The target is a bacterial STAS domain-containing protein.

Target sequence: MTIKDDNYSIDYDAATATVYLRGVLRLNPEEYVPIVQLLEQVITLEPPLLTINLRELDFLNSSGFTTLARFVTKVNTKKTIQLQMQASSQNPWHQKSLNNFKRLMPQLQLEFI

Starting antibody Fv, numbered sequentially along each chain: VH: EVQLVQSGAEVKKPGSSVKVSCKASGYTFGRYVISWVRQAPGQGLEWMGVILIFFDFTNYAQKFQGRVTITADESTSTAYMELSSLRSEDTAVYYCARLSLAHDFVIDYWGQGTLVTVSS VL: NFMLTQPHSVSESPGKTVTISCTRSSGSIGGLYIQWYQQRPGSAPTTVIYENNKRPSGVPDRFSGSIDSSSNSASLTISGLKTEDEADYYCQSYSWGTDSLVFGGGTKLTVL

Computed backbone of the complex, before any changes:
């Protein structure tokens, strides 16, 4: 499952159960709908360990944060999926903002690489 | 038990401001989204704005942009909605509402409502 | 950026079935999750359907929700209609891109 654009990409690698978000996600409202649908399809697969790799995600607007918050909350209610989030140690907003996802899912494993 | 308890009714003059509080109990306040919705007499439900408490992000309906401010205080588990430059058409019952992120932003709990009357 | 349109009123007799529609103005209804709220006079609304067709605990199974792609609408169906069902009913969805709630205009249900 892949969504590709000049400024961003979203990829699901089934072999590693990893979703990659890359580039600049500053989308208009309706442009997030396909990304939401991709994330929901991944949840329905119920991988026992799911990784969200944000290391190459340079920018995320407020609608993008809402999309990730909804996703993390849905994973938390499944109880069958362990969620790992990989972020960049080089990106200041990753360190500032991504820890807040632990408020939505206390068992979230968050790594800064 | 989840409860949203709002401040009491207010009578205001045109041009003034009102600040309505919404005290939450029975759940982890910072984990949810609070929305404000109003209902003018005999009218339908009108969305005013939301606050994503865990990110301190707000978004307002275009109609209220520049007049509404929504805030939250996690230490008291209280959300606030302030509406400025009041007009007679702002007379309404104002509701706070909790949105469930897990259930596609359904409102799962409503405050009891606060009547704000704007008259000369 | 869409509107949800409901009939202004519907009426039906006790024991019968009523359907209240909620039509999306632009874009596909299938891209939304539709919520339904019941509001009795003088009270705050309460949720009767969420995520198109799910009932909260305590809501009778005679309340059901559905989606119809051909009419681009959602429906609330109340079977075995009781006088206590007389209320205003609102549909609602969330717009992810605008981080906003969209409400239908509301439908007054009269039970005659």
């Amino acid at each position: 499952m892949t969504i590709k654009d000049d400024n961003y990409s979203i990829d699901y690698d089934a072999a590693t159960a990893t979703v990659y978000l890359r580039g600049v996600l500053r989308l208009n409202p309706e442009e997030y709908v396909p990304i939401v649908q991709l994330l929901e399809q991944v949840i329905t697969l119920e991988p026992p360990l799911l990784t969200i790799n944000l290391r190459e995600l340079d920018f995320l607007n407020s609608s993008g944060f809402t999309t990730l918050a909804r996703f993390v909350t849905k994973v938390n209610t499944k109880k069958t999926i362990q969620l790992q989030m990989q972020a960049s140690s080089q990106n200041p907003w990753h360190q500032k903002s991504l820890n807040n996802f632990k408020r939505l899912m206390p068992q979230l494993q968050l790594e800064f690489i | 038990e989840v409860q949203l308890v709002q401040s009491g009714a207010e009578v205001k003059k045109p041009g003034s401001s009102v600040k309505v509080s919404c005290k939450a109990s029975g759940y982890t306040f910072g984990r949810y989204v609070i929305s404000w919705v109003r209902q003018a007499p005999g009218q339908g439900l009108e969305w005013m704005g939301v606050i994503l408490i865990f990110f301190d992000f707000t978004n307002y309906a275009q109609k209220f942009q520049g007049r509404v401010t929504i805030t939250a205080d996690e230490s008291t588990s209280t959300a606030y909605m302030e509406l400025s430059s009041l007009r007679s058409e702002d007379t309404a019952v104002y509701y706070c509402a909790r949105l469930s992120l897990a259930h596609d932003f359904v409102i799962d709990y409503w405050g009891q409502g606060t009547l704000v009357t704007v008259s000369s | 950026n869409f509107m949800l349109t409901q009939p202004h009123s519907v009426s039906e007799s006790p024991g019968k079935t009523v359907t209240i529609s909620c039509t999306r103005s632009s874009g596909s209804i299938g891209g939304l999750y539709i919520q339904w709220y019941q509001q009795r006079p003088g009270s705050a609304p309460t949720t009767v359907i969420y995520e198109n067709n799910k009932r909260p605990s305590g809501v009778p199974d005679r309340f059901s929700g559905s989606i119809d792609s051909s009419s681009n609408s959602a429906s609330l169906t109340i079977s075995g209609l009781k006088t206590e069902d007389e209320a205003d009913y609102y549909c609602q969805s969330y717009s992810w891109g605008t981080d906003s709630l969209v409400f239908g205009g509301g439908t007054k249900l009269t039970v005659l």

All structures and binding effects described here are computed predictions, not laboratory measurements.

The first trial makes the edit light-chain W96->Y in CDR-L3, where the tryptophan rests against target V36 and R70. Predicted binding is reduced. The variant cannot be placed reliably, so the loss of ring surface is only a possible cause. The starting design is kept.

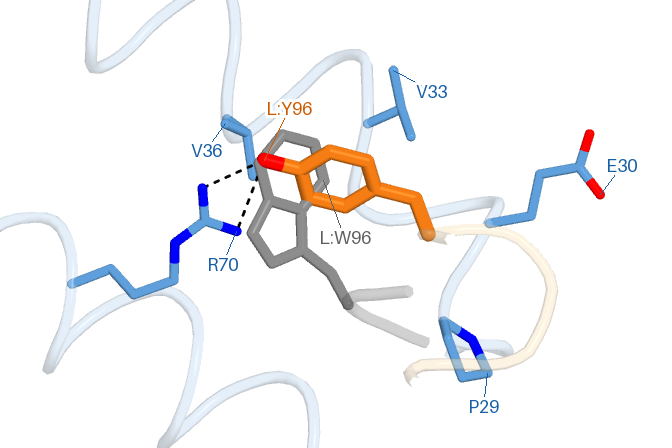
Light-chain W96->Y near target V33, V36 and R70, with the old side chain gray, the new one orange and target residues blue. The close-ups each come from a single predicted structure, whose polar contacts are dashed; the text counts only contacts that most of the models share.

The next edit, heavy-chain G30->Q, replaces a CDR-H1 glycine that only grazes target R103. The variant ranks worse and is set aside. No dependable structure emerges, though the loop may need the backbone freedom of glycine.

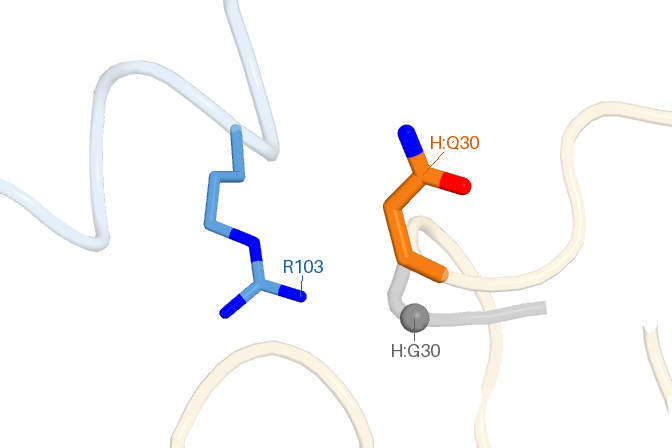
Heavy-chain G30->Q beside target R103.

The third trial pairs light-chain W96->Y with light-chain D99->N. The tryptophan meets target V36 and R70, while the aspartate skims S62, S63 and T66. The pair is predicted to stabilize the complex and gives the best design so far. The tyrosine touches target V36 and hydrogen-bonds to R70, and the asparagine's contacts remain faint. Since tyrosine alone ranks worse, the gain points to the asparagine, perhaps because a neutral amide is easier to withdraw from water than a carboxylate.

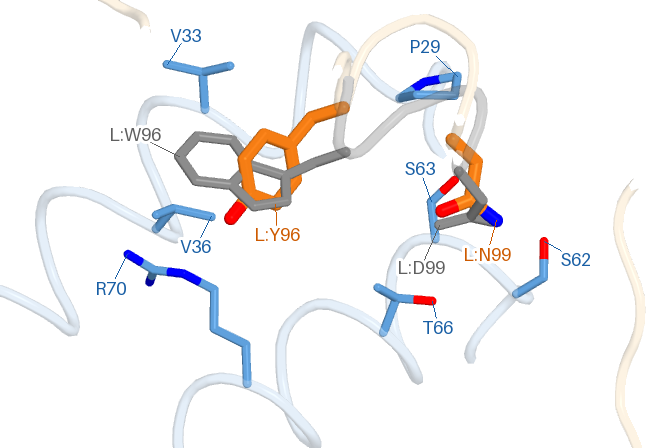
Light-chain W96->Y and D99->N with target V36, S62, S63, T66 and R70.

Heavy-chain F57->M, at a CDR-H2 ring touching target S62, comes with light-chain Y96->W, at the tyrosine that engages target V36 and R70. Predicted affinity rises, and both edits are carried forward alongside light-chain N99. The methionine reaches target F65 as well as S62, while the tryptophan trades the hydrogen bond for packing across V36, T67 and R70. Either the flexible chain or the broader ring could account for the gain.

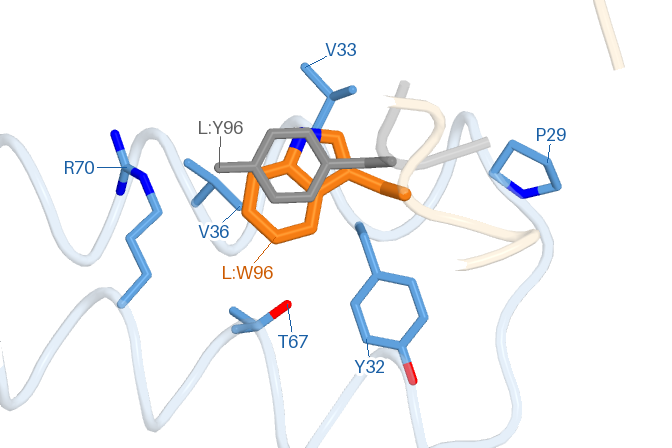
Light-chain Y96->W among target V36, T67 and R70.

The fifth trial combines heavy-chain R31->K with light-chain W96->Y. The arginine hydrogen-bonds to the backbone of target R103, and the tryptophan covers V36, T67 and R70. Predicted binding is essentially unchanged, and neither edit is kept. The lysine simply leans on target R103, while the tyrosine adds contact with Y32, a hydrogen bond to R70 and a backbone hydrogen bond to S63. The effects may cancel, or both may be small.

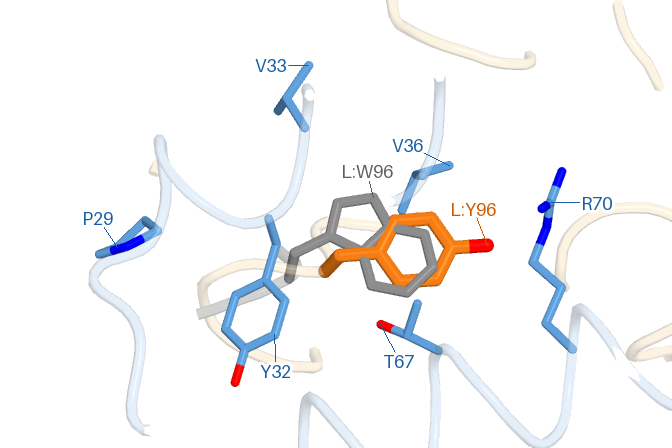
Light-chain W96->Y facing target Y32, V36, T67 and R70.

Light-chain W96->R and N99->H follow together. In the best design so far, the tryptophan lies on target V36, T67 and R70, and the asparagine touches S63 and hydrogen-bonds to T66. The variant ranks far worse, and its binding geometry is uncertain. An arginine could repel target R70, and histidine may not reproduce the amide's hydrogen bond, but their shares cannot be separated.

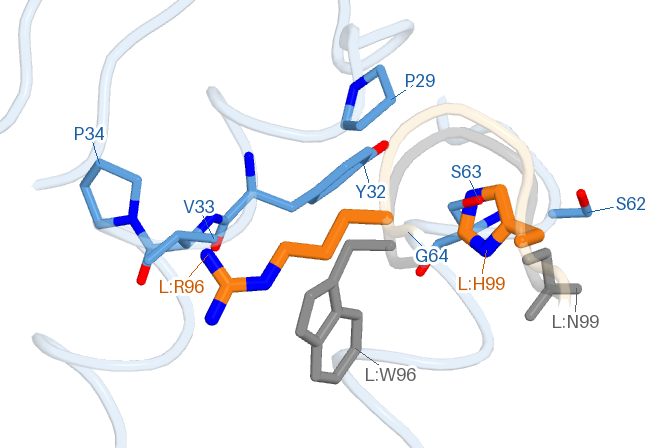
Light-chain W96->R and N99->H, laid onto the earlier design's pose, near target Y32, V33, S62 and S63.

Heavy-chain M57->R replaces the methionine lying against target S62 and F65, while heavy-chain A102->V changes a CDR-H3 alanine with a backbone hydrogen bond to target K74. Together they are predicted to destabilize the complex greatly. With no trustworthy model of the contacts, a charge beside the nonpolar target F65 and crowding by the branched valine are both plausible causes.

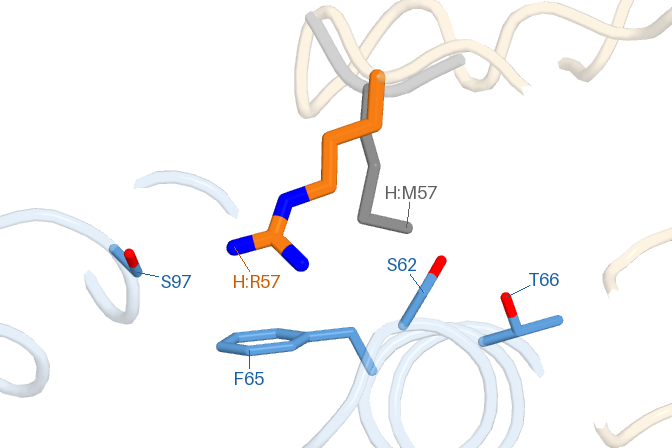
Heavy-chain M57->R near target S62, F65, T66 and S97.

The eighth trial makes heavy-chain L52->N and M57->Q. The leucine contacts target T66, next to the methionine's partners S62 and F65. Predicted affinity falls sharply, and the new contacts cannot be assigned with confidence. Both edits exchange a nonpolar side chain for an amide, which probably makes a poorer partner for the ring of target F65 or the methyl group of T66.

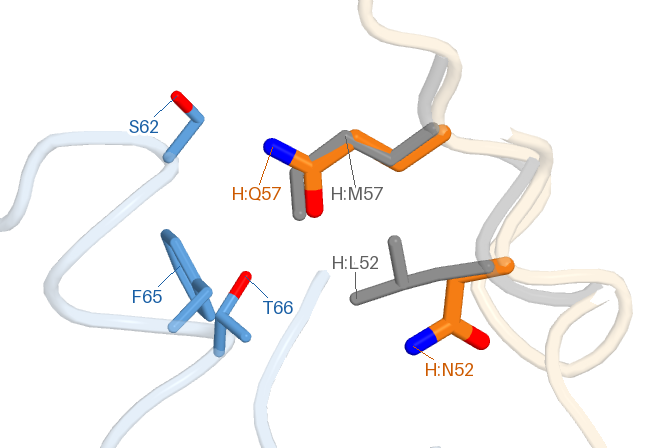
Heavy-chain L52->N and M57->Q, overlaid on the earlier design's pose, with target S62, F65 and T66.

Heavy-chain F55->Y is tried with light-chain G97->F. The phenylalanine nestles among target F65, N100 and F101, and the glycine makes a backbone hydrogen bond to S63. Predicted binding is greatly reduced, with no well-defined arrangement of the partners. The added hydroxyl might be buried without a partner, or a bulky ring in place of glycine might distort CDR-L3.

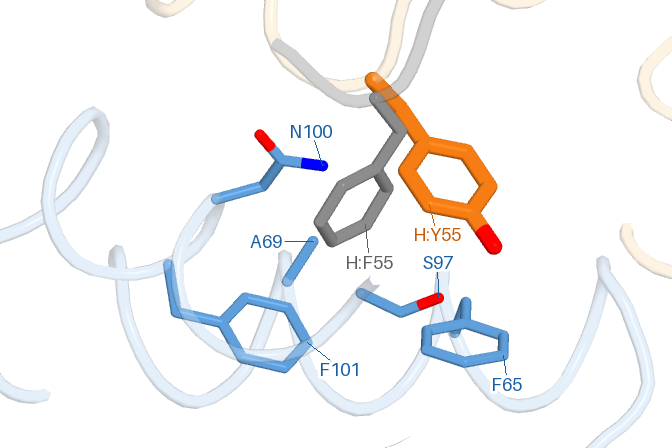
Heavy-chain F55->Y among target F65, A69, N100 and F101.

The tenth trial joins heavy-chain L101->I, at a leucine resting on target A69 and T73, to light-chain N99->S, at the asparagine engaging target S63 and T66. This pair ranks far worse and yields no reliable structure. Isoleucine branches closer to the backbone and may fit the helix less well, while serine may be too short to reach target T66.

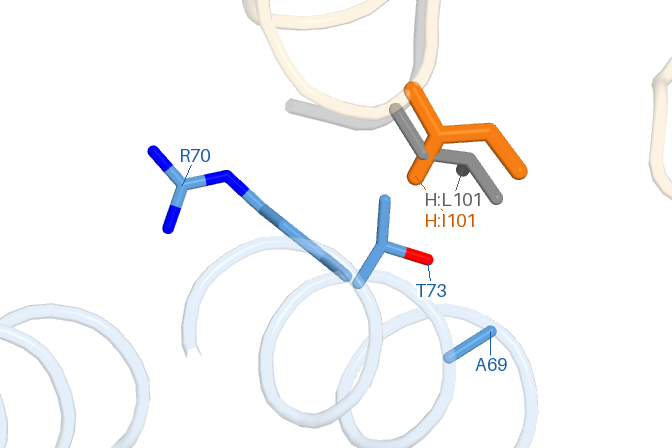
Heavy-chain L101->I against target A69, R70 and T73.

A single edit, heavy-chain R31->Y, replaces the arginine that hydrogen-bonds to the backbone of target R103. Predicted affinity falls steeply. Where the tyrosine would sit is unclear. Since lysine is tolerated here, at least alongside light-chain W96->Y, the site seems to suit a flexible, positive side chain better than a rigid ring.

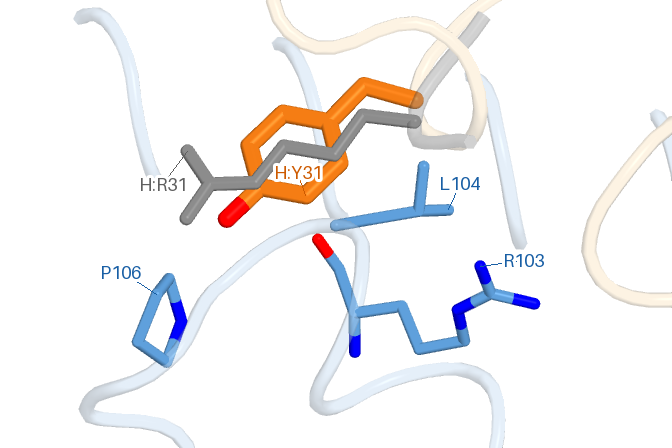
Heavy-chain R31->Y, placed on the earlier design's pose, near target R103, L104 and P106.

Light-chain W96->Y now accompanies light-chain S100->T. The tryptophan spans target V36, T67 and R70, whereas the serine has no lasting contact. The edits are predicted to destabilize the complex. The tyrosine hydrogen-bonds to target R70 and makes a backbone hydrogen bond to S63 but misses T67, and the threonine stays unengaged. Elsewhere, heavy-chain R31 reaches target P106 and light-chain T98 gains a backbone hydrogen bond to target S63, while heavy-chain M57 leaves target F65. The lost packing may outweigh these additions.

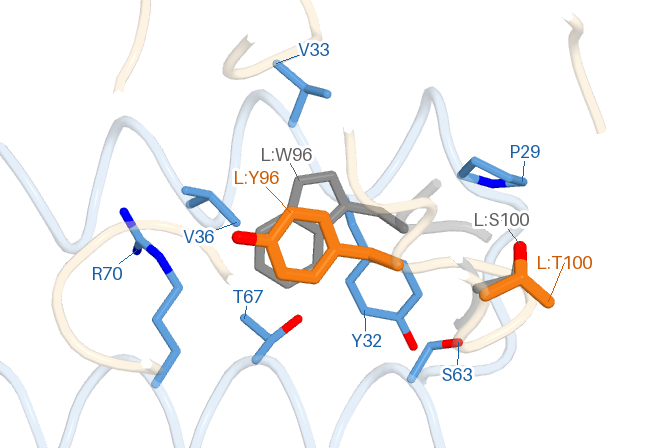
Light-chain W96->Y and S100->T with target V36, S63, T67 and R70.

In the next trial, heavy-chain A102->E alters the alanine with the backbone hydrogen bond to target K74, and light-chain W96->Y alters the ring over target V36, T67 and R70. The result ranks worse. The glutamate touches target T77, and the bond to K74 is gone. The tyrosine makes the same contacts as in the fifth trial, which casts suspicion on the glutamate without isolating it.

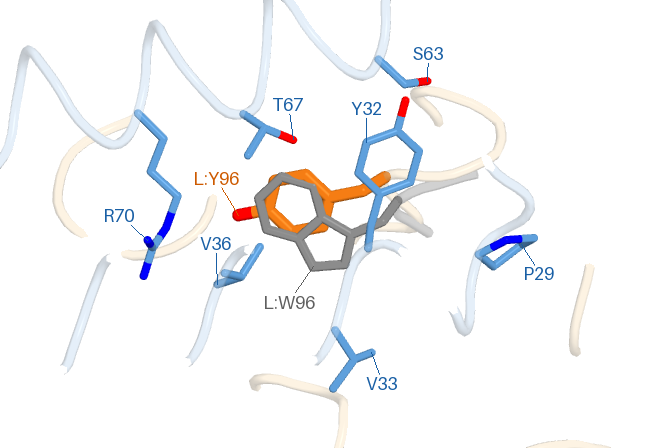
Light-chain W96->Y beside target Y32, V36, S63, T67 and R70.

Heavy-chain I53->P changes a CDR-H2 residue that just brushes target R103. Predicted binding is reduced. The proline makes no persistent contact, and neighbouring heavy-chain L52 loses target T66, although heavy-chain A102 now touches target T73 and light-chain N99 hydrogen-bonds to target S63. Proline's constrained backbone may reshape the loop and displace the leucine.

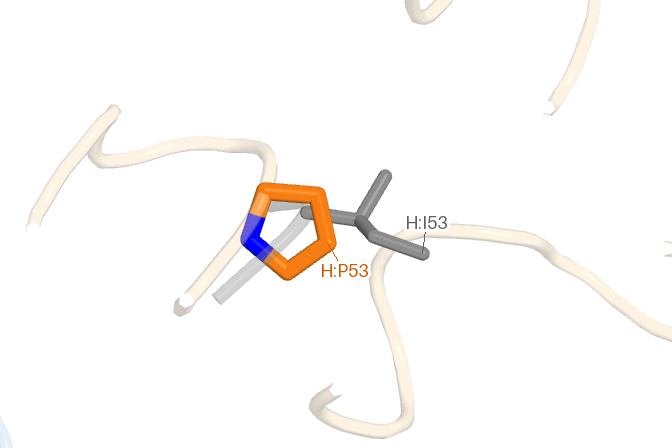
Heavy-chain I53->P, with no target residue close enough to be drawn.

Light-chain S95->A, at a serine without steady target contact, is combined with light-chain W96->Y, at the tryptophan on target V36, T67 and R70. Predicted affinity falls, so the fourth trial's variant remains the best design so far. The alanine is likewise unengaged. The tyrosine gains its hydrogen bonds with target R70 and S63 but loses T67, and light-chain N99 hydrogen-bonds to target S62. The smaller ring may be responsible, or the serine may help support the loop.

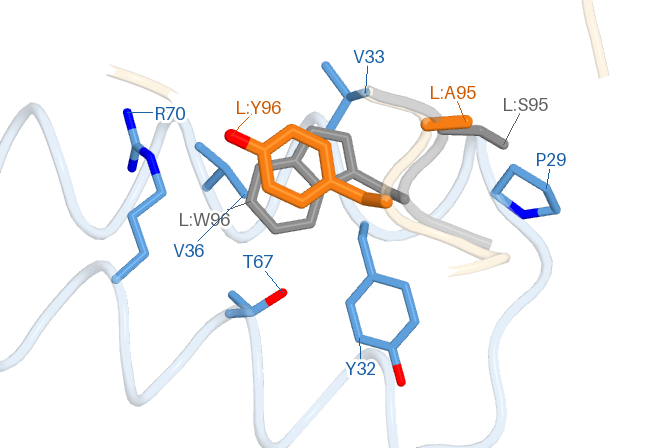
Light-chain S95->A and W96->Y near target V36, T67 and R70.

Light-chain Y94->W replaces a CDR-L3 tyrosine in marginal contact with target T66. Predicted binding is improved, and the edit is kept. The tryptophan settles against that threonine, suggesting that the larger ring fills a gap. A close approach between the negative charges of heavy-chain D104 and target E40 also disappears, which may contribute.

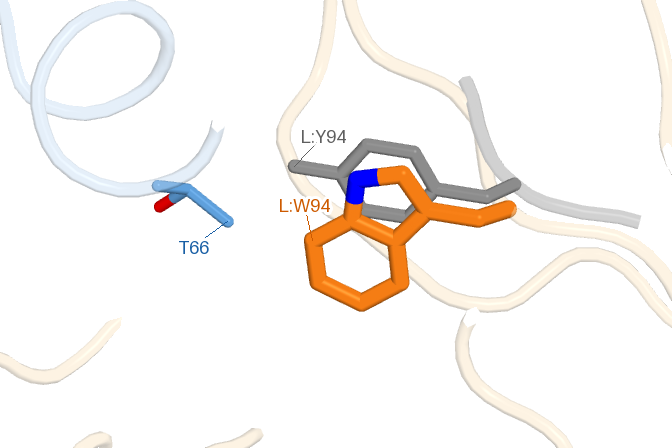
Light-chain Y94->W beside target T66.

This last variant is the best overall, differing from the start by heavy-chain F57->M and light-chain Y94->W and D99->N. It ranks far better than the starting design, and its interface is predicted with moderate confidence.

Final design: VH: EVQLVQSGAEVKKPGSSVKVSCKASGYTFGRYVISWVRQAPGQGLEWMGVILIFFDMTNYAQKFQGRVTITADESTSTAYMELSSLRSEDTAVYYCARLSLAHDFVIDYWGQGTLVTVSS VL: NFMLTQPHSVSESPGKTVTISCTRSSGSIGGLYIQWYQQRPGSAPTTVIYENNKRPSGVPDRFSGSIDSSSNSASLTISGLKTEDEADYYCQSWSWGTNSLVFGGGTKLTVL

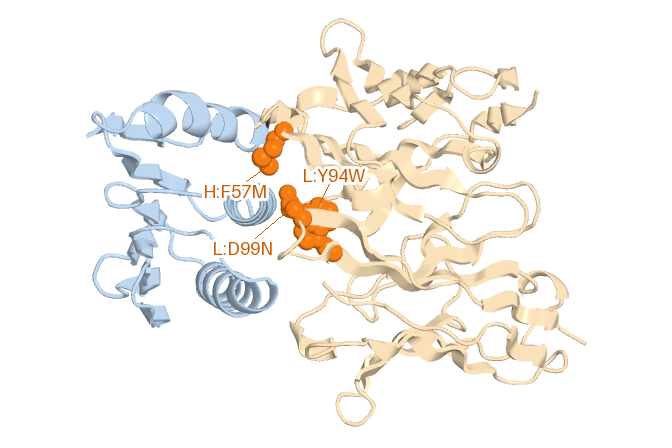
The whole final complex, with the target pale blue, the binder pale orange and side chains that differ from the start as orange spheres.

Against this target, the predictions favor broad nonpolar coverage of the helix running from S62 to T77. Tryptophans suit light-chain 94, on target T66, and light-chain 96, across target Y32, V36, T66, T67 and R70. Aliphatic heavy-chain L52, M57 and L101 follow the same helix, while the rings of heavy-chain F54 and F55 bridge to the target's N100 to L104 stretch.

Around this core, the favored polar groups are a neutral amide at light-chain 99 for target T66 and a long, positive side chain at heavy-chain 31 near the target R103 backbone. Small heavy-chain A102 keeps a backbone hydrogen bond to target K74. Modelled salt bridges, untested by any edit, link heavy-chain D104 to target R70 and K74, heavy-chain E74 to target R103, and light-chain R24 to target E30.

The predictions disfavor glutamine at heavy-chain 30, tyrosine at heavy-chain 31 and proline at heavy-chain 53, and tyrosine at light-chain 96 shows no advantage of its own despite its hydrogen bonds. Paired edits argue, less directly, against polar or charged replacements at heavy-chain 52 and 57, arginine at light-chain 96, and added bulk at heavy-chain 102 or light-chain 97.